Interviewer: The starting design is a nanobody with this sequence: QLQLVESGGGLVQAGGSMRLSCAASRNVYFPAYGWHRQAPGKQRELVAKIFDDITLYADSVKGRFTISRDNTKNTVYLQMNSLKVEDTAVYYCAALDKSTDDVYWGQGTQVTVSS

Its target is the MPN domain of UPF0758 protein CPF_2399 from Clostridium perfringens: KISKPSDVAKLVLDELRMLRQEVLILINLDTKNKVISKKEIFKGGLNSSLVHPREIFREAVKDSAASIIICHNHPSGDPTPSRDDINITTRLKECGKMMGIELLDHLIIGDNRFISLKEKDIL

The predicted pose of the binder on its target:
Amino acid sequence: KISKPSDVAKLVLDELRMLRQEVLILINLDTKNKVISKKEIFKGGLNSSLVHPREIFREAVKDSAASIIICHNHPSGDPTPSRDDINITTRLKECGKMMGIELLDHLIIGDNRFISLKEKDIL
Amino acid sequence: QLQLVESGGGLVQAGGSMRLSCAASRNVYFPAYGWHRQAPGKQRELVAKIFDDITLYADSVKGRFTISRDNTKNTVYLQMNSLKVEDTAVYYCAALDKSTDDVYWGQGTQVTVSS
Repeated sequence: KISKPSDVAKLVLDELRMLRQEVLILINLDTKNKVISKKEIFKGGLNSSLVHPREIFREAVKDSAASIIICHNHPSGDPTPSRDDINITTRLKECGKMMGIELLDHLIIGDNRFISLKEKDIL
Repeated sequence: QLQLVESGGGLVQAGGSMRLSCAASRNVYFPAYGWHRQAPGKQRELVAKIFDDITLYADSVKGRFTISRDNTKNTVYLQMNSLKVEDTAVYYCAALDKSTDDVYWGQGTQVTVSS
């Protein structure tokens, strides 16, 4: 079902773009890119907390995900990736390789728009 | 610096058994380990993983391979039974360090299964 970043954005944009705090959503996918589950991994303050790869992959392993996508919002409305966003993406990619669960994309959700780190060649 | 060292590989006849070991150079806790393999001309594939108490296996090795660990030695094992020629590959271990969330990979050990 998921073939491009906008497919993922449709699942989360309306609920995430209006939030006043940073929320990270894990989307678990099967081998045919169908969504198995959508889980809120954490909810932080406006300045957000650091996300730990082991917690994300613990949930992905529990659901037997073949691949994952992560999504989070910027309460400011500006989806421009921060340095922390890029760093966590890199670490999640590395953990995904060792766990055999590919990180397909990381979406950052603003007001009426999103940025895909895959499309930006950051992934 | 932290290193993972695989051992136990070698030549074995089809139908035989072999046990691989992977030991860390420092006494640190790893919540997760993975065993991967790469045959010539193929992509590296995960064959077994352990995260906390959860063990999972690739379908191709399920029932034949067993992953286990000894936290007192910071060592993970892969017991391989009923080996087949298609199990021939370089086997790599990987571990996730709890304190840094860094992933470490071993250098690999060759397993060759002859008919």

How does the nanobody sit?

Designer: Every structure and outcome here is a computed prediction, with nothing measured. Numbering runs sequentially along each chain, without an antibody scheme.

The nanobody covers a mostly helical patch. Its A32, H36, K49, A94, V103 and W105 gather around the target's M98 and M99, so the framework takes part alongside the CDR loops. In CDR2, F51 lies against a neighboring surface that includes target F57 and V61. Binder D52, D101 and D102 form salt bridges with target R58, R54 and R91, respectively.

Interviewer: The first binder mutation is S99->N, at a CDR3 serine with no stable target contact. What happens?

Designer: Predicted affinity increases, so this design becomes the parent, the one that further mutations build on. The asparagine has no stable contact either, leaving the gain unexplained.

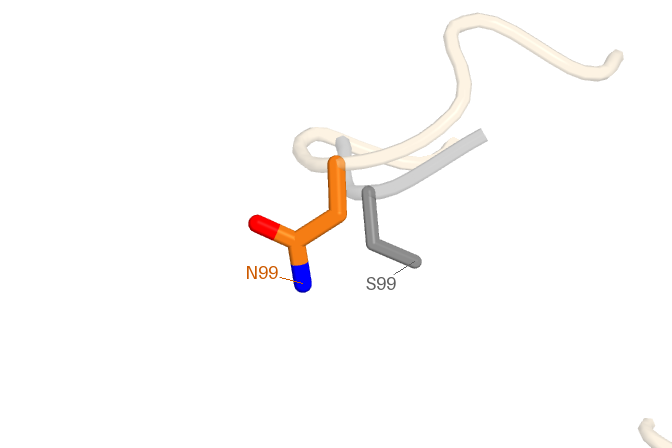
S99->N is shown with the old side chain gray and the new one orange; target residues are blue in close-ups, but none is near enough here. Each close-up shows one of several predicted models, with close polar atoms joined by dashes; a bond that most other predictions lack is treated as absent in the text.

Interviewer: What about P31->Y with K98->W? The proline grazes target R54, and the lysine's backbone hydrogen bonds to it.

Designer: Predicted affinity decreases, and the parent stays. The tryptophan rests against target P53, R54, F57 and M99 but lacks the hydrogen bond, while the tyrosine makes no lasting contact. Some packing elsewhere is lost too. The added bulk may disturb the fit, though neither mutation can be singled out.

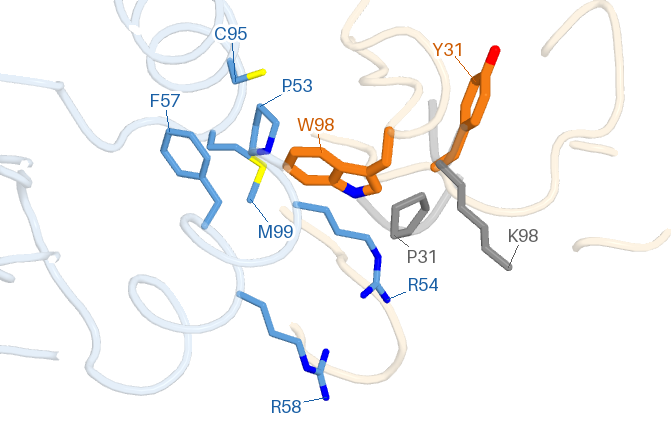
K98->W and P31->Y appear with target P53, R54, F57, R58, C95 and M99.

Interviewer: And K98->R alone, at that same backbone contact with target R54?

Designer: Predicted affinity is essentially unchanged, so lysine remains. Arginine keeps the hydrogen bond, as one might expect when the main chain supplies it.

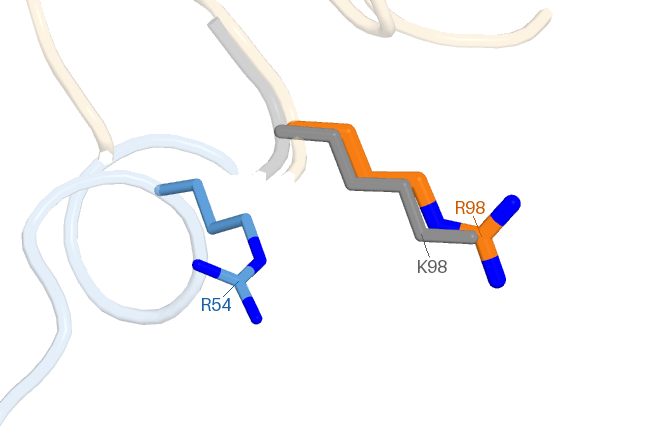
K98->R is shown beside target R54.

Interviewer: Take A32->W with D101->Y. The alanine touches target M99. The aspartate lies against target P53 and R54, hydrogen bonds to R54's backbone, and forms salt bridges with R54 and R91.

Designer: Predicted affinity decreases sharply, with no reliable pose, and both are dropped. Tryptophan may crowd a small space, and tyrosine removes a charge suited to two arginines. Either could be responsible.

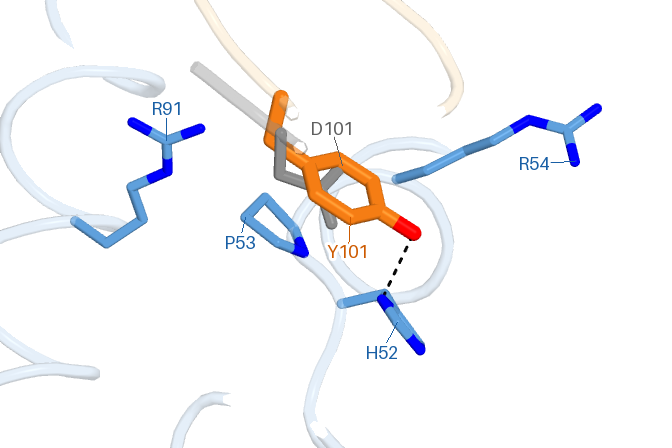
D101->Y appears with target H52, P53, R54 and R91.

Interviewer: How about D101->R with V103->I? That aspartate pairs with target R54 and R91, and the valine touches target C95 and M98.

Designer: There is a large decrease in predicted affinity, and the parent stands. The binder's placement is uncertain, but a positive charge facing two arginines plausibly causes repulsion. The isoleucine's share is unknown.

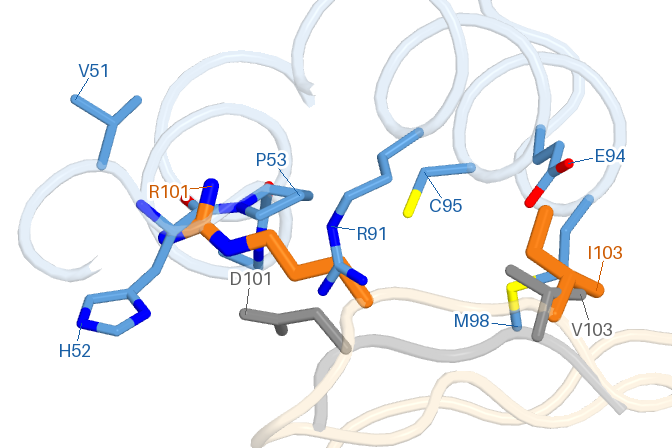
D101->R and V103->I are overlaid on the parent's pose, near target R54, R91, C95 and M98.

Interviewer: Suppose V103->I comes with A32->K, changing the residues that meet target C95, M98 and M99.

Designer: Predicted affinity decreases steeply here, without a dependable pose, so neither is kept. Lysine may bring a long, charged side chain into a greasy spot, or isoleucine's extra carbon may not fit.

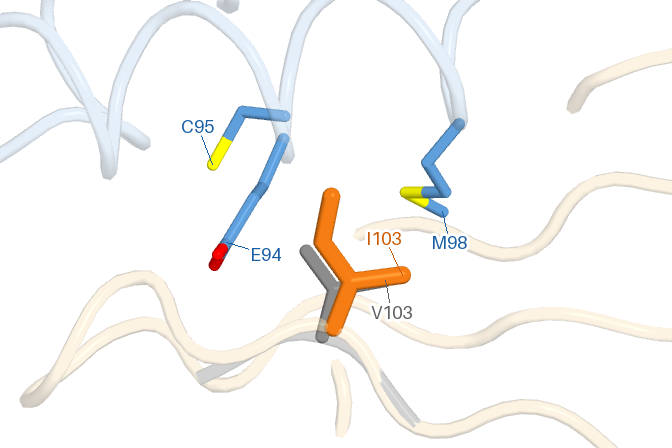
V103->I is overlaid on the parent's pose beside target E94, C95 and M98.

Interviewer: What does A94->T do alone? The alanine sits against target M98.

Designer: It greatly decreases predicted affinity and is discarded. No clear pose emerges. Since threonine adds only a methyl and a hydroxyl, I infer that this spot has little room for branching or little tolerance for polarity.

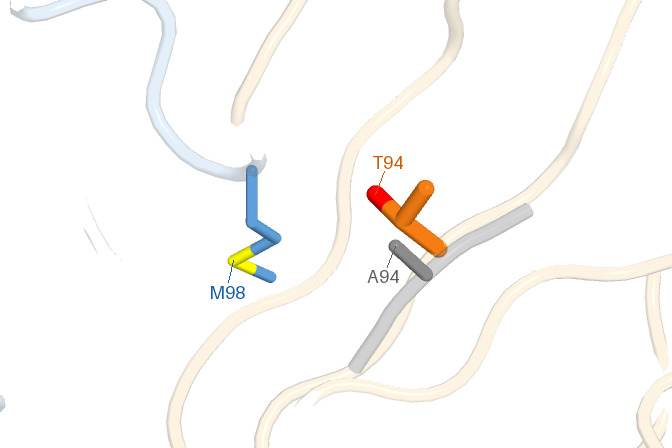
A94->T is shown with target M98.

Interviewer: Consider K49->W with K98->Y. Binder K49 touches target M99 and hydrogen bonds to its backbone, while K98 has its own backbone bond to target R54.

Designer: Predicted affinity decreases heavily, the pose is unresolved, and the parent remains. A rigid tryptophan probably cannot reproduce lysine's reach to the target backbone, although the tyrosine could also contribute.

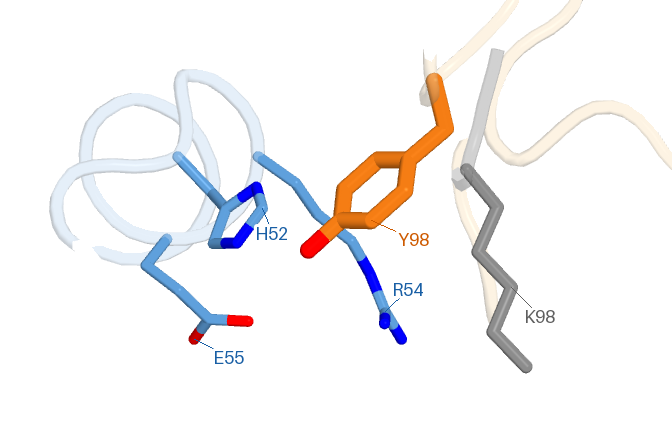
K98->Y appears with target H52, R54 and E55.

Interviewer: What of F51->D with D101->Y? The phenylalanine touches target R54, F57, R58, V61 and M99, and the aspartate pairs with target R54 and R91.

Designer: This pair brings a large decrease in predicted affinity and is left behind. There is no trustworthy pose to inspect, but losing both a broad nonpolar contact and a charge partner is a likely cause.

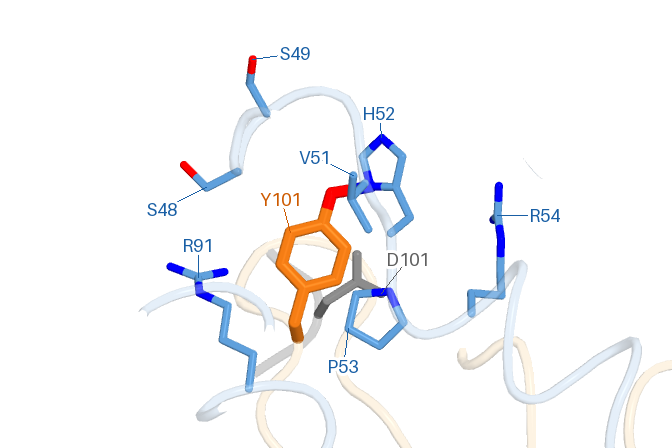
D101->Y is shown among target residues including H52, P53, R54 and R91.

Interviewer: And F51->G by itself, at that patch around target F57 and V61?

Designer: Predicted affinity decreases sharply, with no settled placement, so phenylalanine stays. This isolates position 51. Glycine offers no side chain to cover the patch and may also loosen the loop.

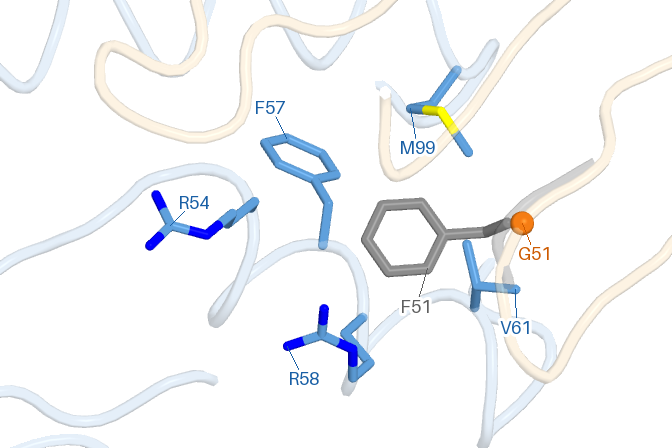
F51->G is overlaid on the parent's pose with target R54, F57, R58, V61 and M99.

Interviewer: How does F51->M fare on the same patch?

Designer: Predicted affinity holds about level, and the parent is retained. Methionine reaches target R54, R58, V61 and M99, though not F57, and binder P31 now settles against target R54. A flexible hydrophobic chain can apparently stand in for the ring.

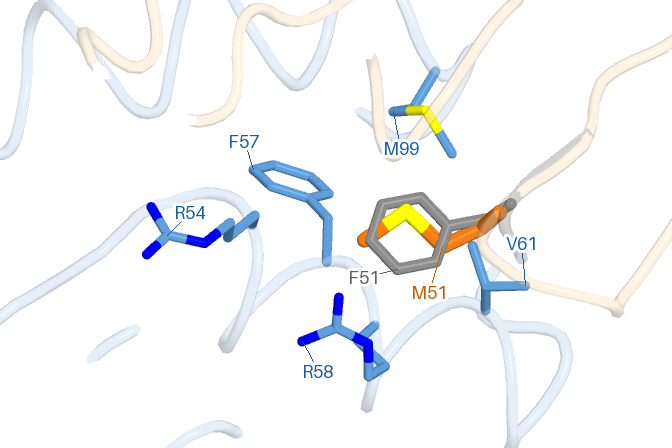
F51->M appears with target R54, F57, R58, V61 and M99.

Interviewer: Now F51->E with T100->W. The phenylalanine covers that patch, and the threonine's backbone hydrogen bonds to target R91.

Designer: Predicted affinity decreases greatly, no pose is convincing, and neither is carried forward. Despite the nearby arginines, glutamate may be poorly suited to target F57, V61 and M99. The bulky tryptophan could interfere as well.

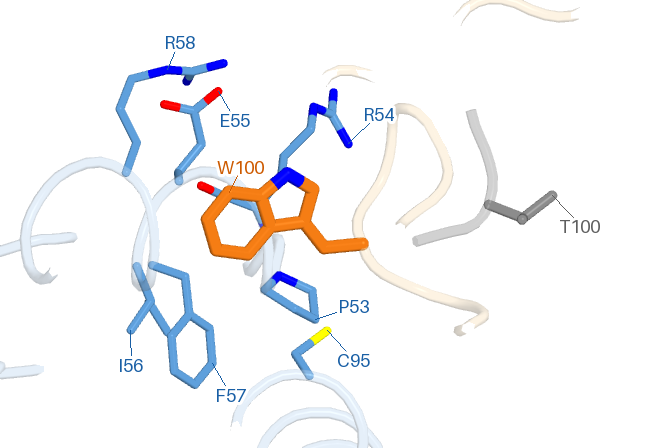
T100->W is overlaid on the parent's pose near target P53, R54, F57, R58 and C95.

Interviewer: What follows from D52->Y, where the aspartate forms a salt bridge with target R58?

Designer: A steep decrease in predicted affinity, so aspartate stays. The pose is uncertain. Tyrosine cannot supply the negative charge, and its size may add to the cost.

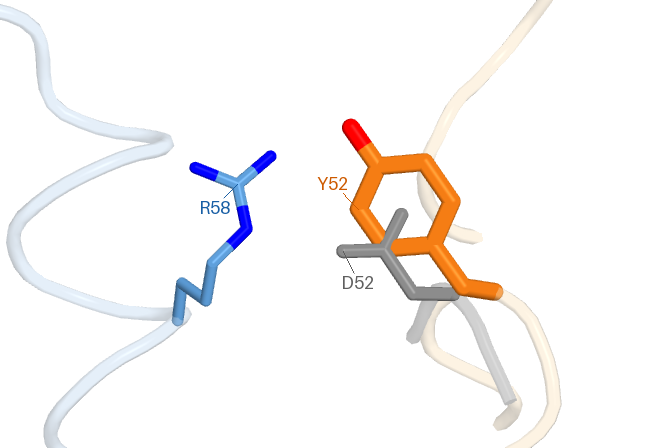
D52->Y is overlaid on the parent's pose beside target R58.

Interviewer: And F51->W with D52->N, changing both the ring against target F57 and V61 and the partner of target R58?

Designer: Predicted affinity again decreases sharply, without a credible pose, and the pair is dropped. Asparagine keeps roughly aspartate's shape but loses its charge, while tryptophan may be too large. Their effects cannot be separated.

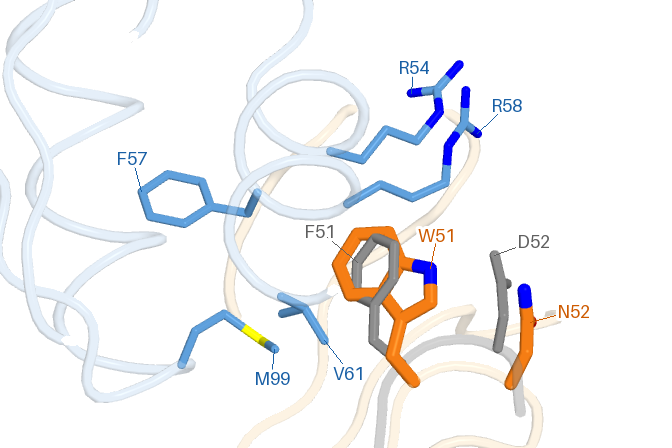
F51->W and D52->N appear with target R54, F57, R58, V61 and M99.

Interviewer: What about D52->E at that salt bridge to target R58?

Designer: Predicted affinity barely moves, and the parent stays. Glutamate preserves the bridge and also lies along R58. Binder P31 gains packing with target R54, while binder A32 and I54 lose theirs with target M99 and K62, respectively. Charge seems to matter more here than exact length.

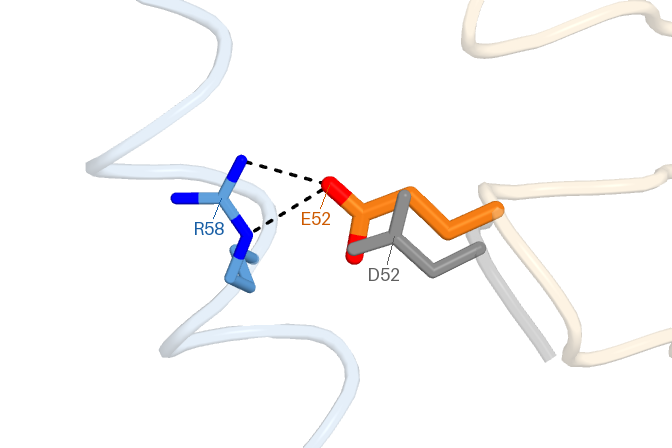
D52->E is shown with target R58.

Interviewer: Take L56->G with L96->M. Binder L56 only brushes target V61, while L96 rests against target R54 and C95.

Designer: Predicted affinity increases, and both mutations join N99 in a new parent. Glycine has no persistent target contact. Methionine keeps the leucine's contacts and adds target M98. Either that packing or a change in CDR2's shape could help, and this design alone cannot tell us which.

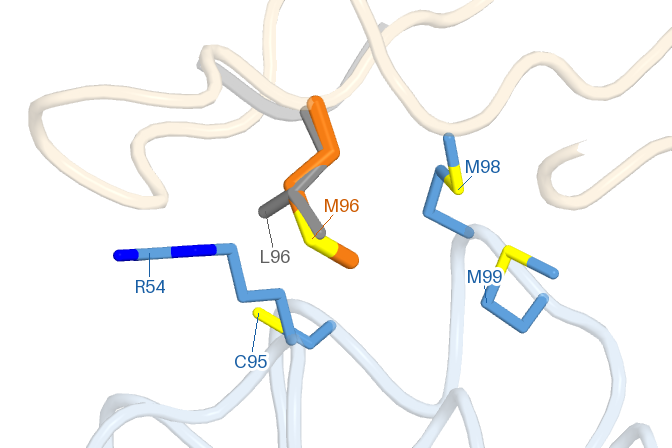
L96->M appears with target R54, C95, M98 and M99.

Interviewer: What if M96->L restores the leucine while G56 stays? The methionine touches target R54, C95 and M98.

Designer: Predicted affinity is much the same, so the parent keeps methionine. Leucine now reaches the same residues, including target M98. That points to L56->G as the likelier source of the preceding gain, though direct contacts do not explain it.

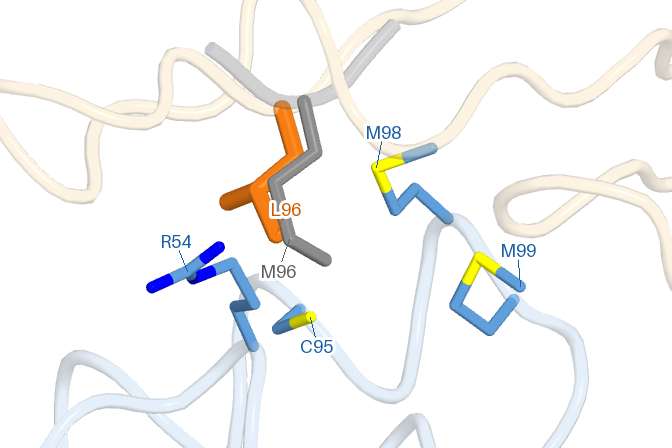
M96->L appears with target R54, C95, M98 and M99.

Interviewer: How about K98->G with N99->R? The lysine's backbone bonds to target R54, and the asparagine has no stable contact.

Designer: The pair increases predicted affinity and is kept. Glycine retains the backbone bond, and the new arginine only skims target R54. Glycine might let the loop sit more comfortably, but the contacts hardly change and neither mutation is isolated.

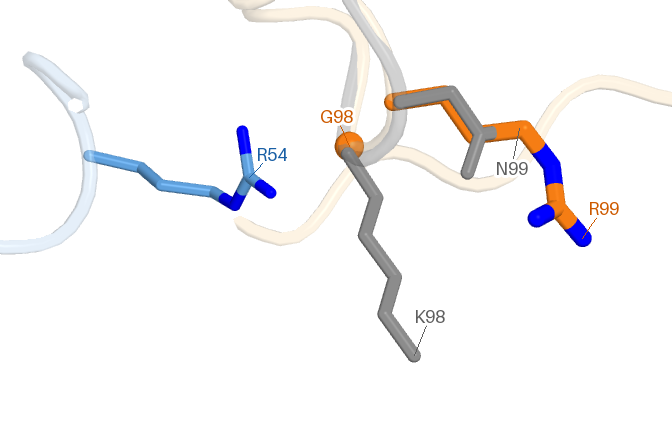
K98->G and N99->R are shown with target R54.

Interviewer: Which design is best overall?

Designer: That one, which carries L56->G, L96->M, K98->G and, by way of asparagine, S99->R. Its modeled interface is confident, and its predicted affinity shows a large increase over the start. Its sequence is: QLQLVESGGGLVQAGGSMRLSCAASRNVYFPAYGWHRQAPGKQRELVAKIFDDITGYADSVKGRFTISRDNTKNTVYLQMNSLKVEDTAVYYCAAMDGRTDDVYWGQGTQVTVSS

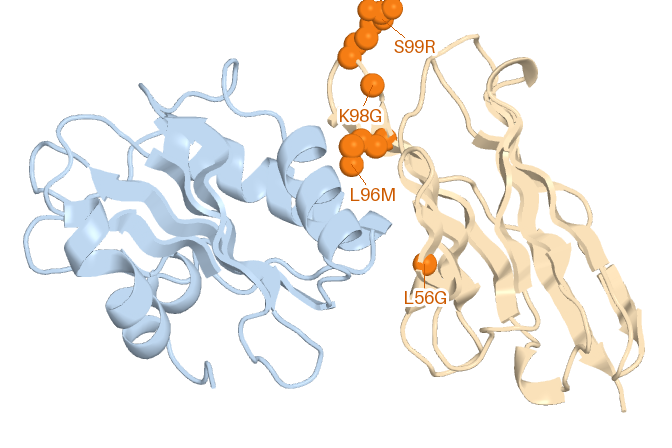
The whole final complex shows the target in pale blue and the binder in pale orange, with side chains that differ from the start as orange spheres.

Interviewer: So what does this target want from a binder?

Designer: The predictions favor a close fit around the target's M98 and M99. On the binder, that means small residues at 94 and probably 32, leucine or methionine at 96, and nonpolar packing from L46, V103 and W105. Binder H36 and K49 add hydrogen bonds to the target backbone, though their individual importance is untested.

They also favor phenylalanine or methionine at binder position 51, and acidic partners for the target's arginines: aspartate or glutamate at 52 for R58, and aspartate at 101 for R54, although 101 changes only in paired mutations. Binder positions 98 and 100 bond through their backbones, and glycine is compatible with high predicted affinity at both 98 and 56.

The predictions argue against stripping the side chain from binder position 51, swapping the acid at 52 for an aromatic ring, or enlarging 94 even to threonine. With less certainty, they disfavor a negative charge at 51, losing the one at 101, and crowding the interface: every design that adds a tryptophan or tyrosine has lower predicted affinity than its parent.